# Mutating a minibinder against a Eubacteriales DNA recombinase

The target is a DNA recombinase from Eubacteriales, possibly a single domain of it.

Target sequence: MEEKGSDCSSRTISEATLQDAVVKAINEVLESKNTFLTVLQENIAAVLNDDNDQTIQEIESRLNELQQELLQLVNTKADYQKVADEIYHLRELKQNILAENAEREGKRERIEEMMKFIHDQSVELQEYDEQLVRRLIEKITVFDEKLTVEFRSGVELDVKM

Starting binder sequence: QEIIIEVRSRRPISARPLLRLLLREAREVRRRNPGFRLVKITIEWGEDPGPWLRLTAVFEPAQ

The predicted pose of the binder on its target:
């Protein structure tokens, strides 16, 4: 049974067809190493441009001062609301910066892993490798006549099916 | 308006058995909804908060 049209359903989609398209996508990267390495180097430069780690140290120092001031105010039954509010805001700011730093580090690691794969892989893939796919690929979207591969590094490409 | 089906696993398994399940469910959806067409299939691998795998199929009314 064959159907023609814009339906991306069972006519062309099988495990083997999907696996072949994924292998083609990875081999396309390996055939154009310099192009993809350039893109990945640009992506790393963008990630490094957002570094703000020294701000954490300044926030921690200020929090230490405020916590000592809070204790003094509480012990003397003075109004501590402004100090408590500032401690809360600085703690929230610190957590946001830590989350941003973790996300940035994760992006850098994924980009470096793909660069390492491209450097280390001297021959194209002959077969689908599930563990390699899980390591390199974040998302695959299958359309009627193409497959889009989104790599964990941020690289994205289409493969004709 | 759209019909979306989804299968998930939080265990470190291959996409292969989940894809088979998704395609079987997609055939059933198509059979029950002849005015809809399958537009795309998505396979996602994730690592946070731990490894997970998610497959979806999206159907839209045929024009």
């Amino acid at each position: 049974m064959e159907e023609k049209g814009s339906d991306c359903s069972s006519r062309t989609i099988s495990e083997a067809t999907l696996q072949d398209a994924v292998v083609k996508a990875i081999n396309e990267v390996l055939e154009s190493k310099n192009t993809f390495l350039t893109v990945l180097q640009e992506n790393i430069a963008a990630v490094l441009n957002d570094d703000n780690d020294q701000t954490i140290q300044e926030i921690e120092s200020r929090l230490n001062e405020l916590q000592q001031e809070l204790l003094q105010l509480v012990n003397t039954k003075a109004d501590y609301q402004k100090v408590a509010d500032e401690i809360y805001h600085l703690r929230e700011l610190k957590q946001n910066i830590l989350a941003e730093n973790a996300e940035r580090e994760g992006k850098r690691e994924r980009i470096e892993e793909m660069m390492k794969f491209i450097h280390d892989q001297s021959v194209e893939l002959q077969e689908y490798d599930e563990q390699l796919v899980r390591r390199l690929i974040e998302k695959i979207t299958v359309f009627d006549e193409k497959l889009t591969v989104e790599f964990r590094s941020g690289v994205e490409l289409d493969v004709k099916m | 308006q759209e019909i979306i089906i989804e299968v998930r696993s939080r265990r470190p398994i291959s996409a292969r058995p989940l894809l088979r399940l998704l395609l079987r469910e997609a055939r059933e959806v198509r059979r029950r909804n002849p005015g809809f067409r399958l537009v795309k299939i998505t396979i996602e691998w994730g690592e946070d908060p731990g490894p997970w795998l998610r497959l979806t199929a999206v159907f839209e009314p045929a024009q």

All structures and changes in binding described here are computed predictions, not experimental observations.

## R20->K

R20, in the binder's first helix, has no lasting contact with the target. Does R20->K make this a better binder?

No, it is predicted to be no different, so R20 stays. Lysine makes no lasting contact either, and it preserves the positive charge.

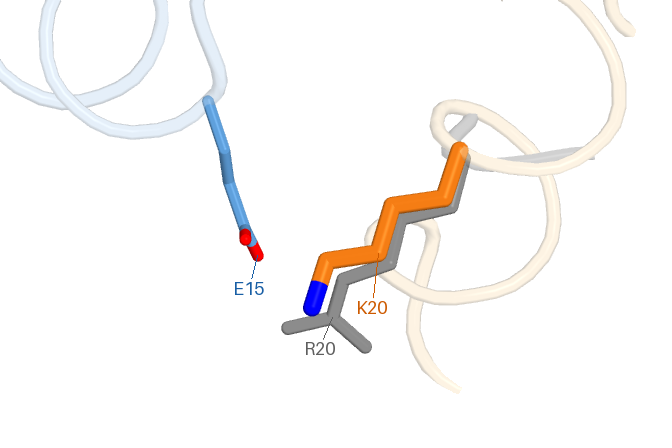
R20->K near target E15, with the old side chain in gray, the new one in orange and target residues in blue. Dashes in these pictures mark polar contacts in a single prediction; some don't hold up in repeat predictions, and the text doesn't count them.

## W45->R

W45, on the binder's second strand, rests against target V133, R134, I137 and I140, and shares a backbone hydrogen bond with target E138. What is the verdict on W45->R?

Highly detrimental, by prediction, and W45 is kept. The model finds no reliable way to place this binder. A charged, flexible side chain probably cannot replace a broad aromatic ring on this largely hydrophobic patch.

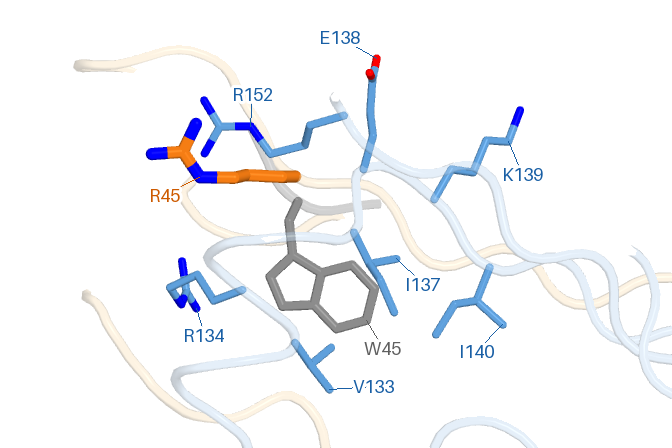
W45->R laid onto the earlier design's pose, with target V133, R134, I137, E138, K139, I140 and R152.

## E47->A

E47, in a binder loop, only grazes target R134 and R152. If E47->A were the only difference from the best design so far, would binding remain the same?

Yes, it is expected to stay about the same, and the mutation is dropped. Alanine still brushes R152, and the glutamate apparently contributes little.

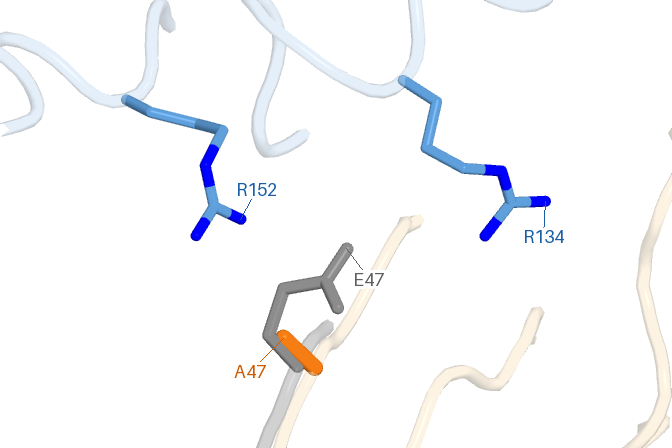
E47->A beside target R134 and R152.

## A15->L

A15, in the binder's first helix, lightly touches target E130. Does A15->L improve the binder?

Yes, it is predicted to, and this becomes the best design so far. Leucine makes no consistent target contact, so the contacts do not explain the gain.

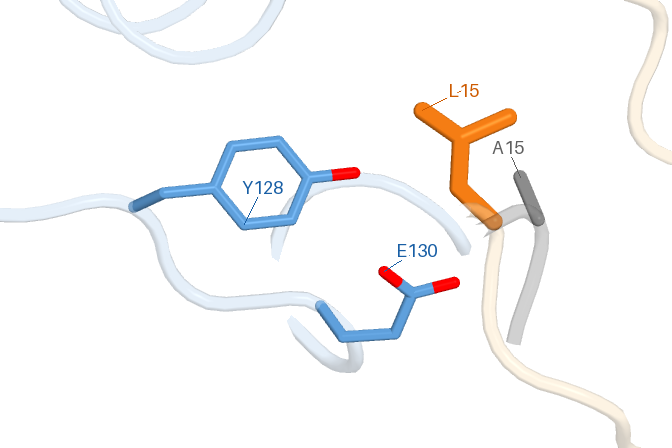
A15->L near target Y128 and E130.

## L15->Q

The binder's new L15 has no steady partner on the target. What is the verdict on L15->Q?

Strongly detrimental in the model, so leucine stays. Glutamine skims target L18 and Y128, the binder shifts position, and its W45 gains a hydrogen bond to the backbone of target I137. With leucine outperforming both alanine and glutamine, this position may favor nonpolar bulk that helps seat the helix.

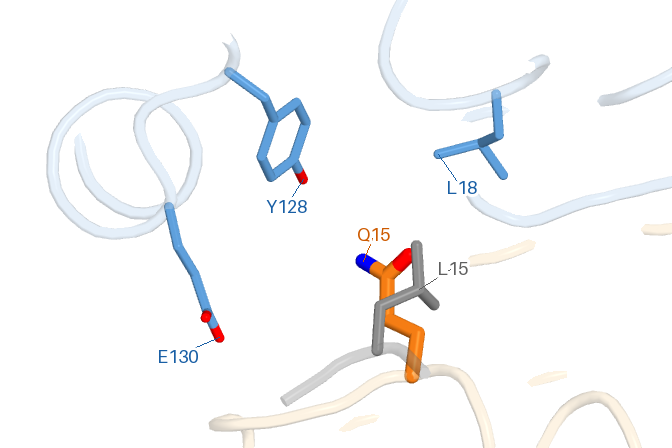
L15->Q with target L18, Y128 and E130.

## P12->A/S14->P

P12 and S14 lie in the loop before the binder's first helix, and neither steadily touches the target. With P12->A/S14->P as the only difference, would binding remain the same?

No, it is predicted to increase, and both mutations are carried forward. A12 sits against target R134, while P14 grazes target E130. Binder L15 gains a backbone hydrogen bond to E130, and binder L38 meets target S9. Moving the rigid proline may reshape the loop to fit, though neither mutation can be credited alone.

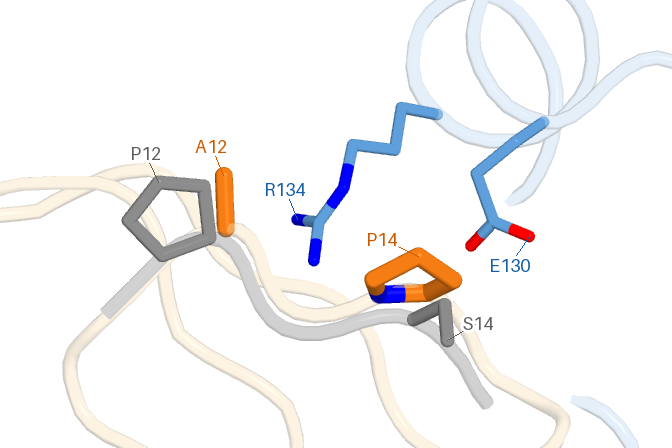
P12->A/S14->P beside target E130 and R134.

## R30->L

R30, in the binder's first helix, forms a salt bridge with target D7. Does R30->L make a better binder?

No, the prediction is a worse one, and R30 stays. Leucine just reaches target S6 and cannot pair with an aspartate, so it probably suits this polar stretch less well.

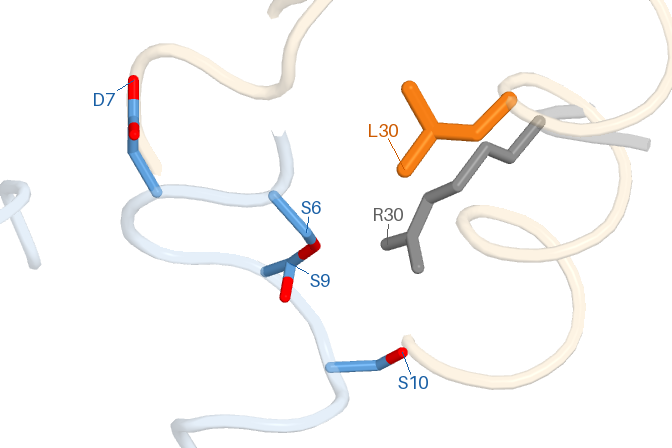
R30->L near target S6, D7, S9 and S10.

## R30->L/D48->E

Binder R30 still pairs with target D7, while D48, in a binder loop, has no regular target contact. What is the verdict on R30->L/D48->E?

Detrimental, as computed, and neither is kept. Neither new residue holds a contact, and binder L38 loses touch with target S9. R30->L is the likelier cause, since it also fares worse alone.

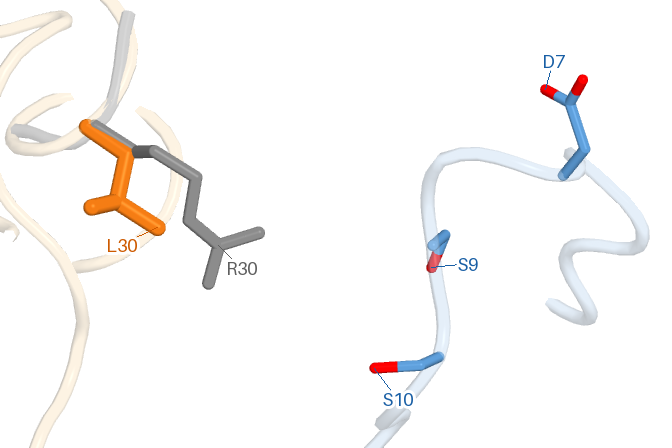
R30->L, from the double mutant, near target D7, S9 and S10.

## R20->A/I41->L

In the best design so far, helix residue R20 now forms a salt bridge with target E15. Binder I41, on the second strand, lies against target I13 and pairs its backbone with target V142. Would R20->A/I41->L leave binding the same?

No, it is expected to decrease, so both are discarded. L41 keeps those contacts and also nestles against V142, but A20 has no partner, and the bridge from binder R30 to target D7 disappears. The lost charge pairing may be responsible, although the two mutations cannot be separated here.

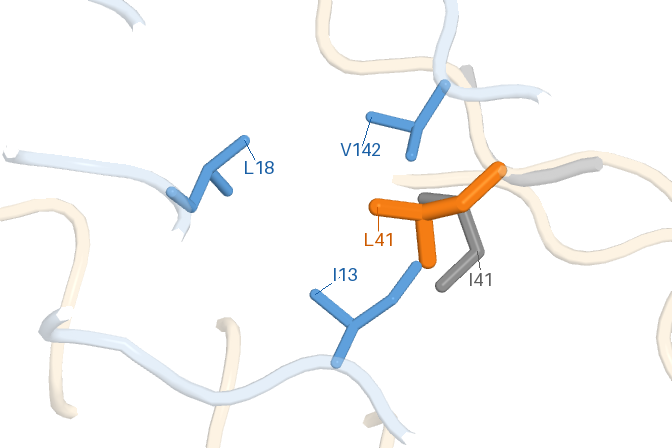
I41->L, from the double mutant, with target I13, L18 and V142.

## P14->S/L15->V

Binder P14 grazes target E130, and binder L15 makes a backbone hydrogen bond to it. Does P14->S/L15->V improve the binder?

No, it is modelled as worse, and P14 and L15 remain. S14 brushes target E15 and E130, while V15 brushes target L18 and lacks the hydrogen bond. Binder L38 also leaves target S9. A looser loop or valine's lower preference for helices could each be to blame.

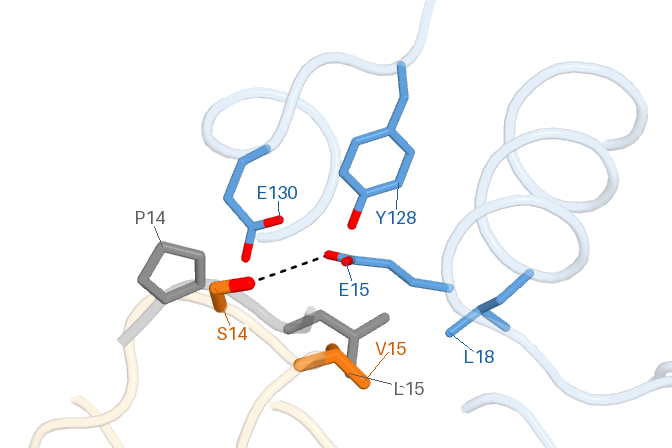
P14->S/L15->V with target E15, L18, Y128 and E130.

## D48->E

The binder's loop residue D48 has no persistent target contact. What is the verdict on D48->E alone?

Neutral, by prediction, and D48 stays. Glutamate keeps the charge and likewise finds no partner, which further implicates R30->L in the earlier double mutant.

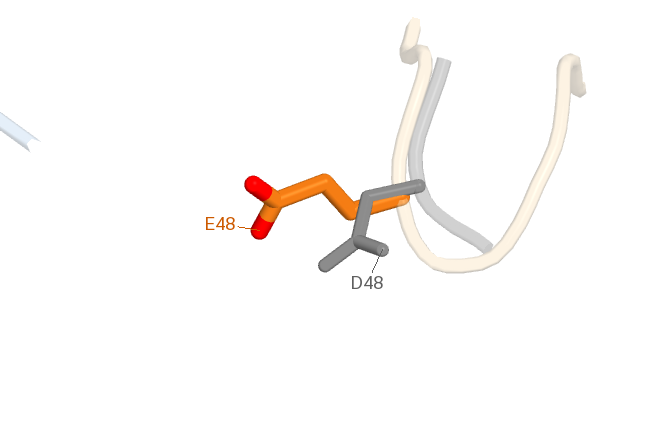
D48->E, with no target residue close enough to be drawn.

## R20->M

Binder R20 pairs with target E15. If R20->M were the only difference, would binding remain the same?

No, it is predicted to decrease, so arginine stays. Methionine makes no lasting contact, and binder L15 loses its backbone hydrogen bond to target E130. Positive charge seems useful here: lysine is tolerated, albeit in a design without the bridge, whereas both designs with an uncharged replacement fare worse.

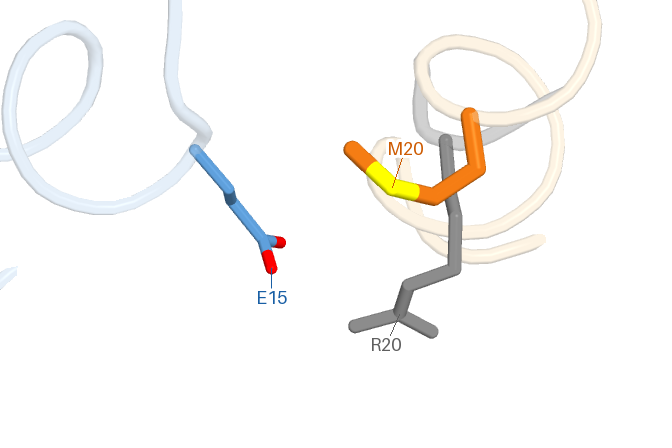
R20->M near target E15.

## L19->Y

L19, in the binder's first helix, leans on target E15. Does L19->Y make this a better binder?

Yes, the model says it does, and it becomes the best design so far. Tyrosine lies against target I13, E15 and L18 and hydrogen-bonds to the backbone of I13. Binder R16 trades a salt bridge with E15 for a hydrogen bond to target Q19, and binder L23 meets target T12. Binder R30 and L38 let go of target D7 and S9. A ring that covers nonpolar surface and carries a hydroxyl plausibly outweighs those losses.

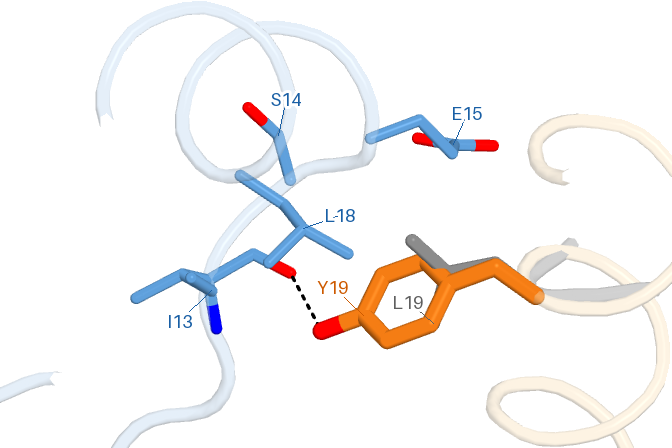
L19->Y with target I13, S14, E15 and L18.

## P51->K

P51, in a binder loop, makes only glancing contact with target R134. What is the verdict on P51->K?

Neutral in the model, and it is not adopted. Lysine likewise just skims R134. Binder G46 gains a backbone hydrogen bond to target R152 and binder E47 a salt bridge with target R110, while binder R16 loses its bond to target Q19. These changes may be minor or may cancel.

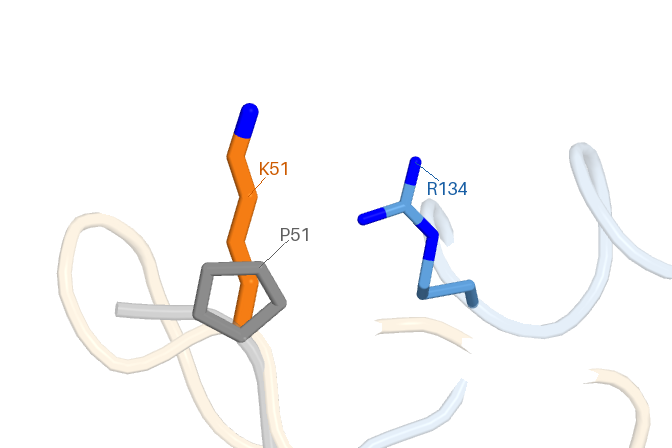
P51->K beside target R134.

## E47->Q

Binder E47 now forms a salt bridge with target R134. Would E47->Q leave binding the same?

Yes, little change is expected, and E47 stays. Glutamine hydrogen-bonds to the backbone of R134 instead. As with the earlier alanine, the negative charge appears dispensable.

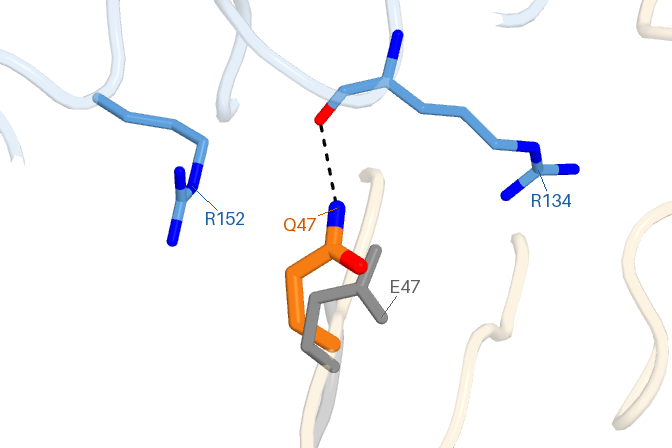
E47->Q with target R134 and R152.

## W52->E

W52, on the binder's third strand, makes a backbone hydrogen bond with target R134. Does W52->E improve the binder?

No, it is predicted to be much the same, so W52 remains. Glutamate holds no target contact, and binder R16 loses its bond to target Q19. Unlike W45, this tryptophan seems peripheral to the interface.

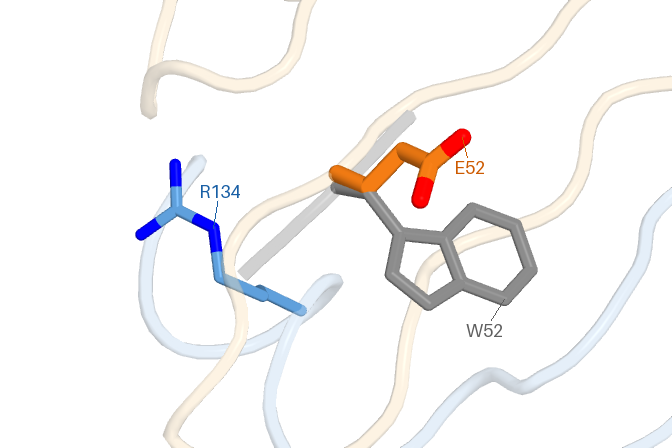
W52->E near target R134.

## R16->K/I43->T

R16, in the binder's first helix, rests on target E15 and hydrogen-bonds to target Q19. I43, on its second strand, sits against target L18 and pairs its backbone with target I140. What is the verdict on R16->K/I43->T?

Severely detrimental, as computed, and both are rejected. The model cannot settle on a bound arrangement. Threonine puts a small polar group in a hydrophobic contact, and lysine offers less reach and hydrogen bonding than arginine. Either could contribute, and neither is tested alone.

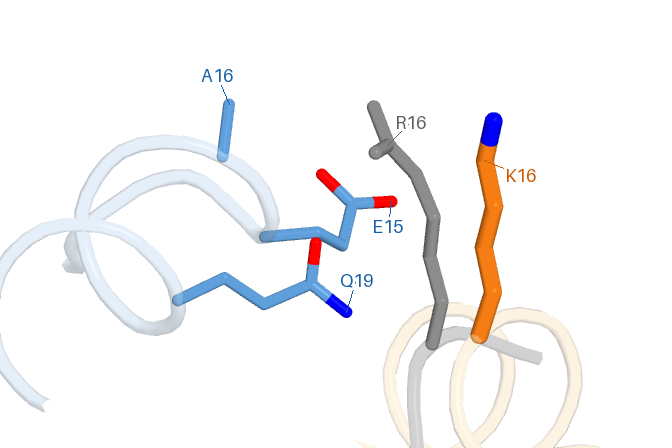
R16->K, from the double mutant laid onto the earlier design's pose, with target E15, A16 and Q19.

## E47->K

Binder E47 still pairs with target R134. If E47->K were the only difference, would binding remain the same?

Yes, it is predicted to be about the same, and E47 is retained. Lysine lies against target R152 despite their like charges, and binder W45 gains a backbone hydrogen bond to R152. Tolerance of even a reversed charge suggests that this side chain matters little.

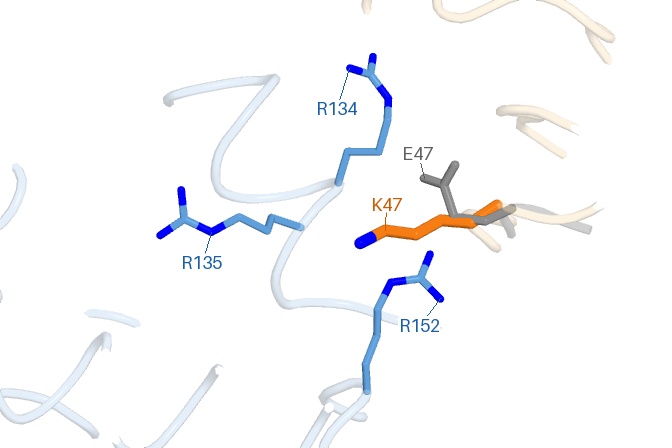
E47->K near target R134, R135 and R152.

## The best design overall

The best design carries P12->A/S14->P/A15->L/L19->Y. It is predicted to bind far better than the starting binder, with a confidently modelled interface.

Final binder sequence: QEIIIEVRSRRAIPLRPLYRLLLREAREVRRRNPGFRLVKITIEWGEDPGPWLRLTAVFEPAQ

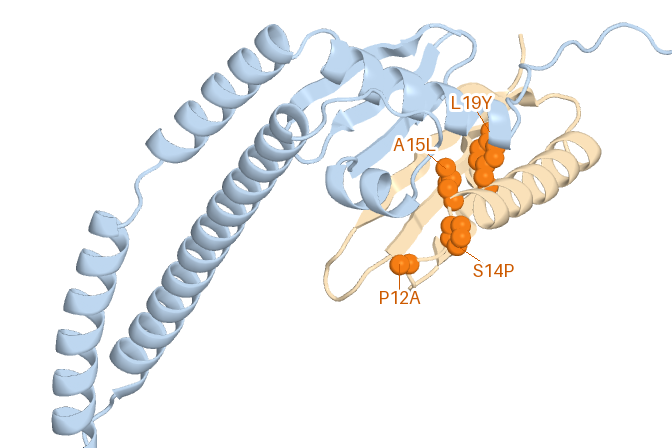
The final complex, with the target in pale blue, the binder in pale orange and side chains that differ from the start as orange spheres.

## What this target wants

The predictions favor a binder strand whose I41, I43 and W45 pair backbones with target V142, I140 and E138. Binder position 45 appears to need a large hydrophobic side chain for the patch around target V133, I137 and I140. Position 43 is best left nonpolar against target L18, though that evidence comes from a double mutant.

On the binder's helix, the predictions favor leucine at 15, tyrosine at 19 against target I13, E15 and L18, and a positive charge at 20 facing target E15. R16 is worth keeping near target Q19, as is the A12 and P14 combination in the preceding loop. R30 helps while it reaches target D7, a contact the final design lacks.

The changes to avoid, by prediction, are arginine at binder position 45, glutamine at 15, loss of the charge at 20, and R16->K together with I43->T. Binder positions 47, 48, 51 and 52 tolerate the mutations tried, but gain nothing from them.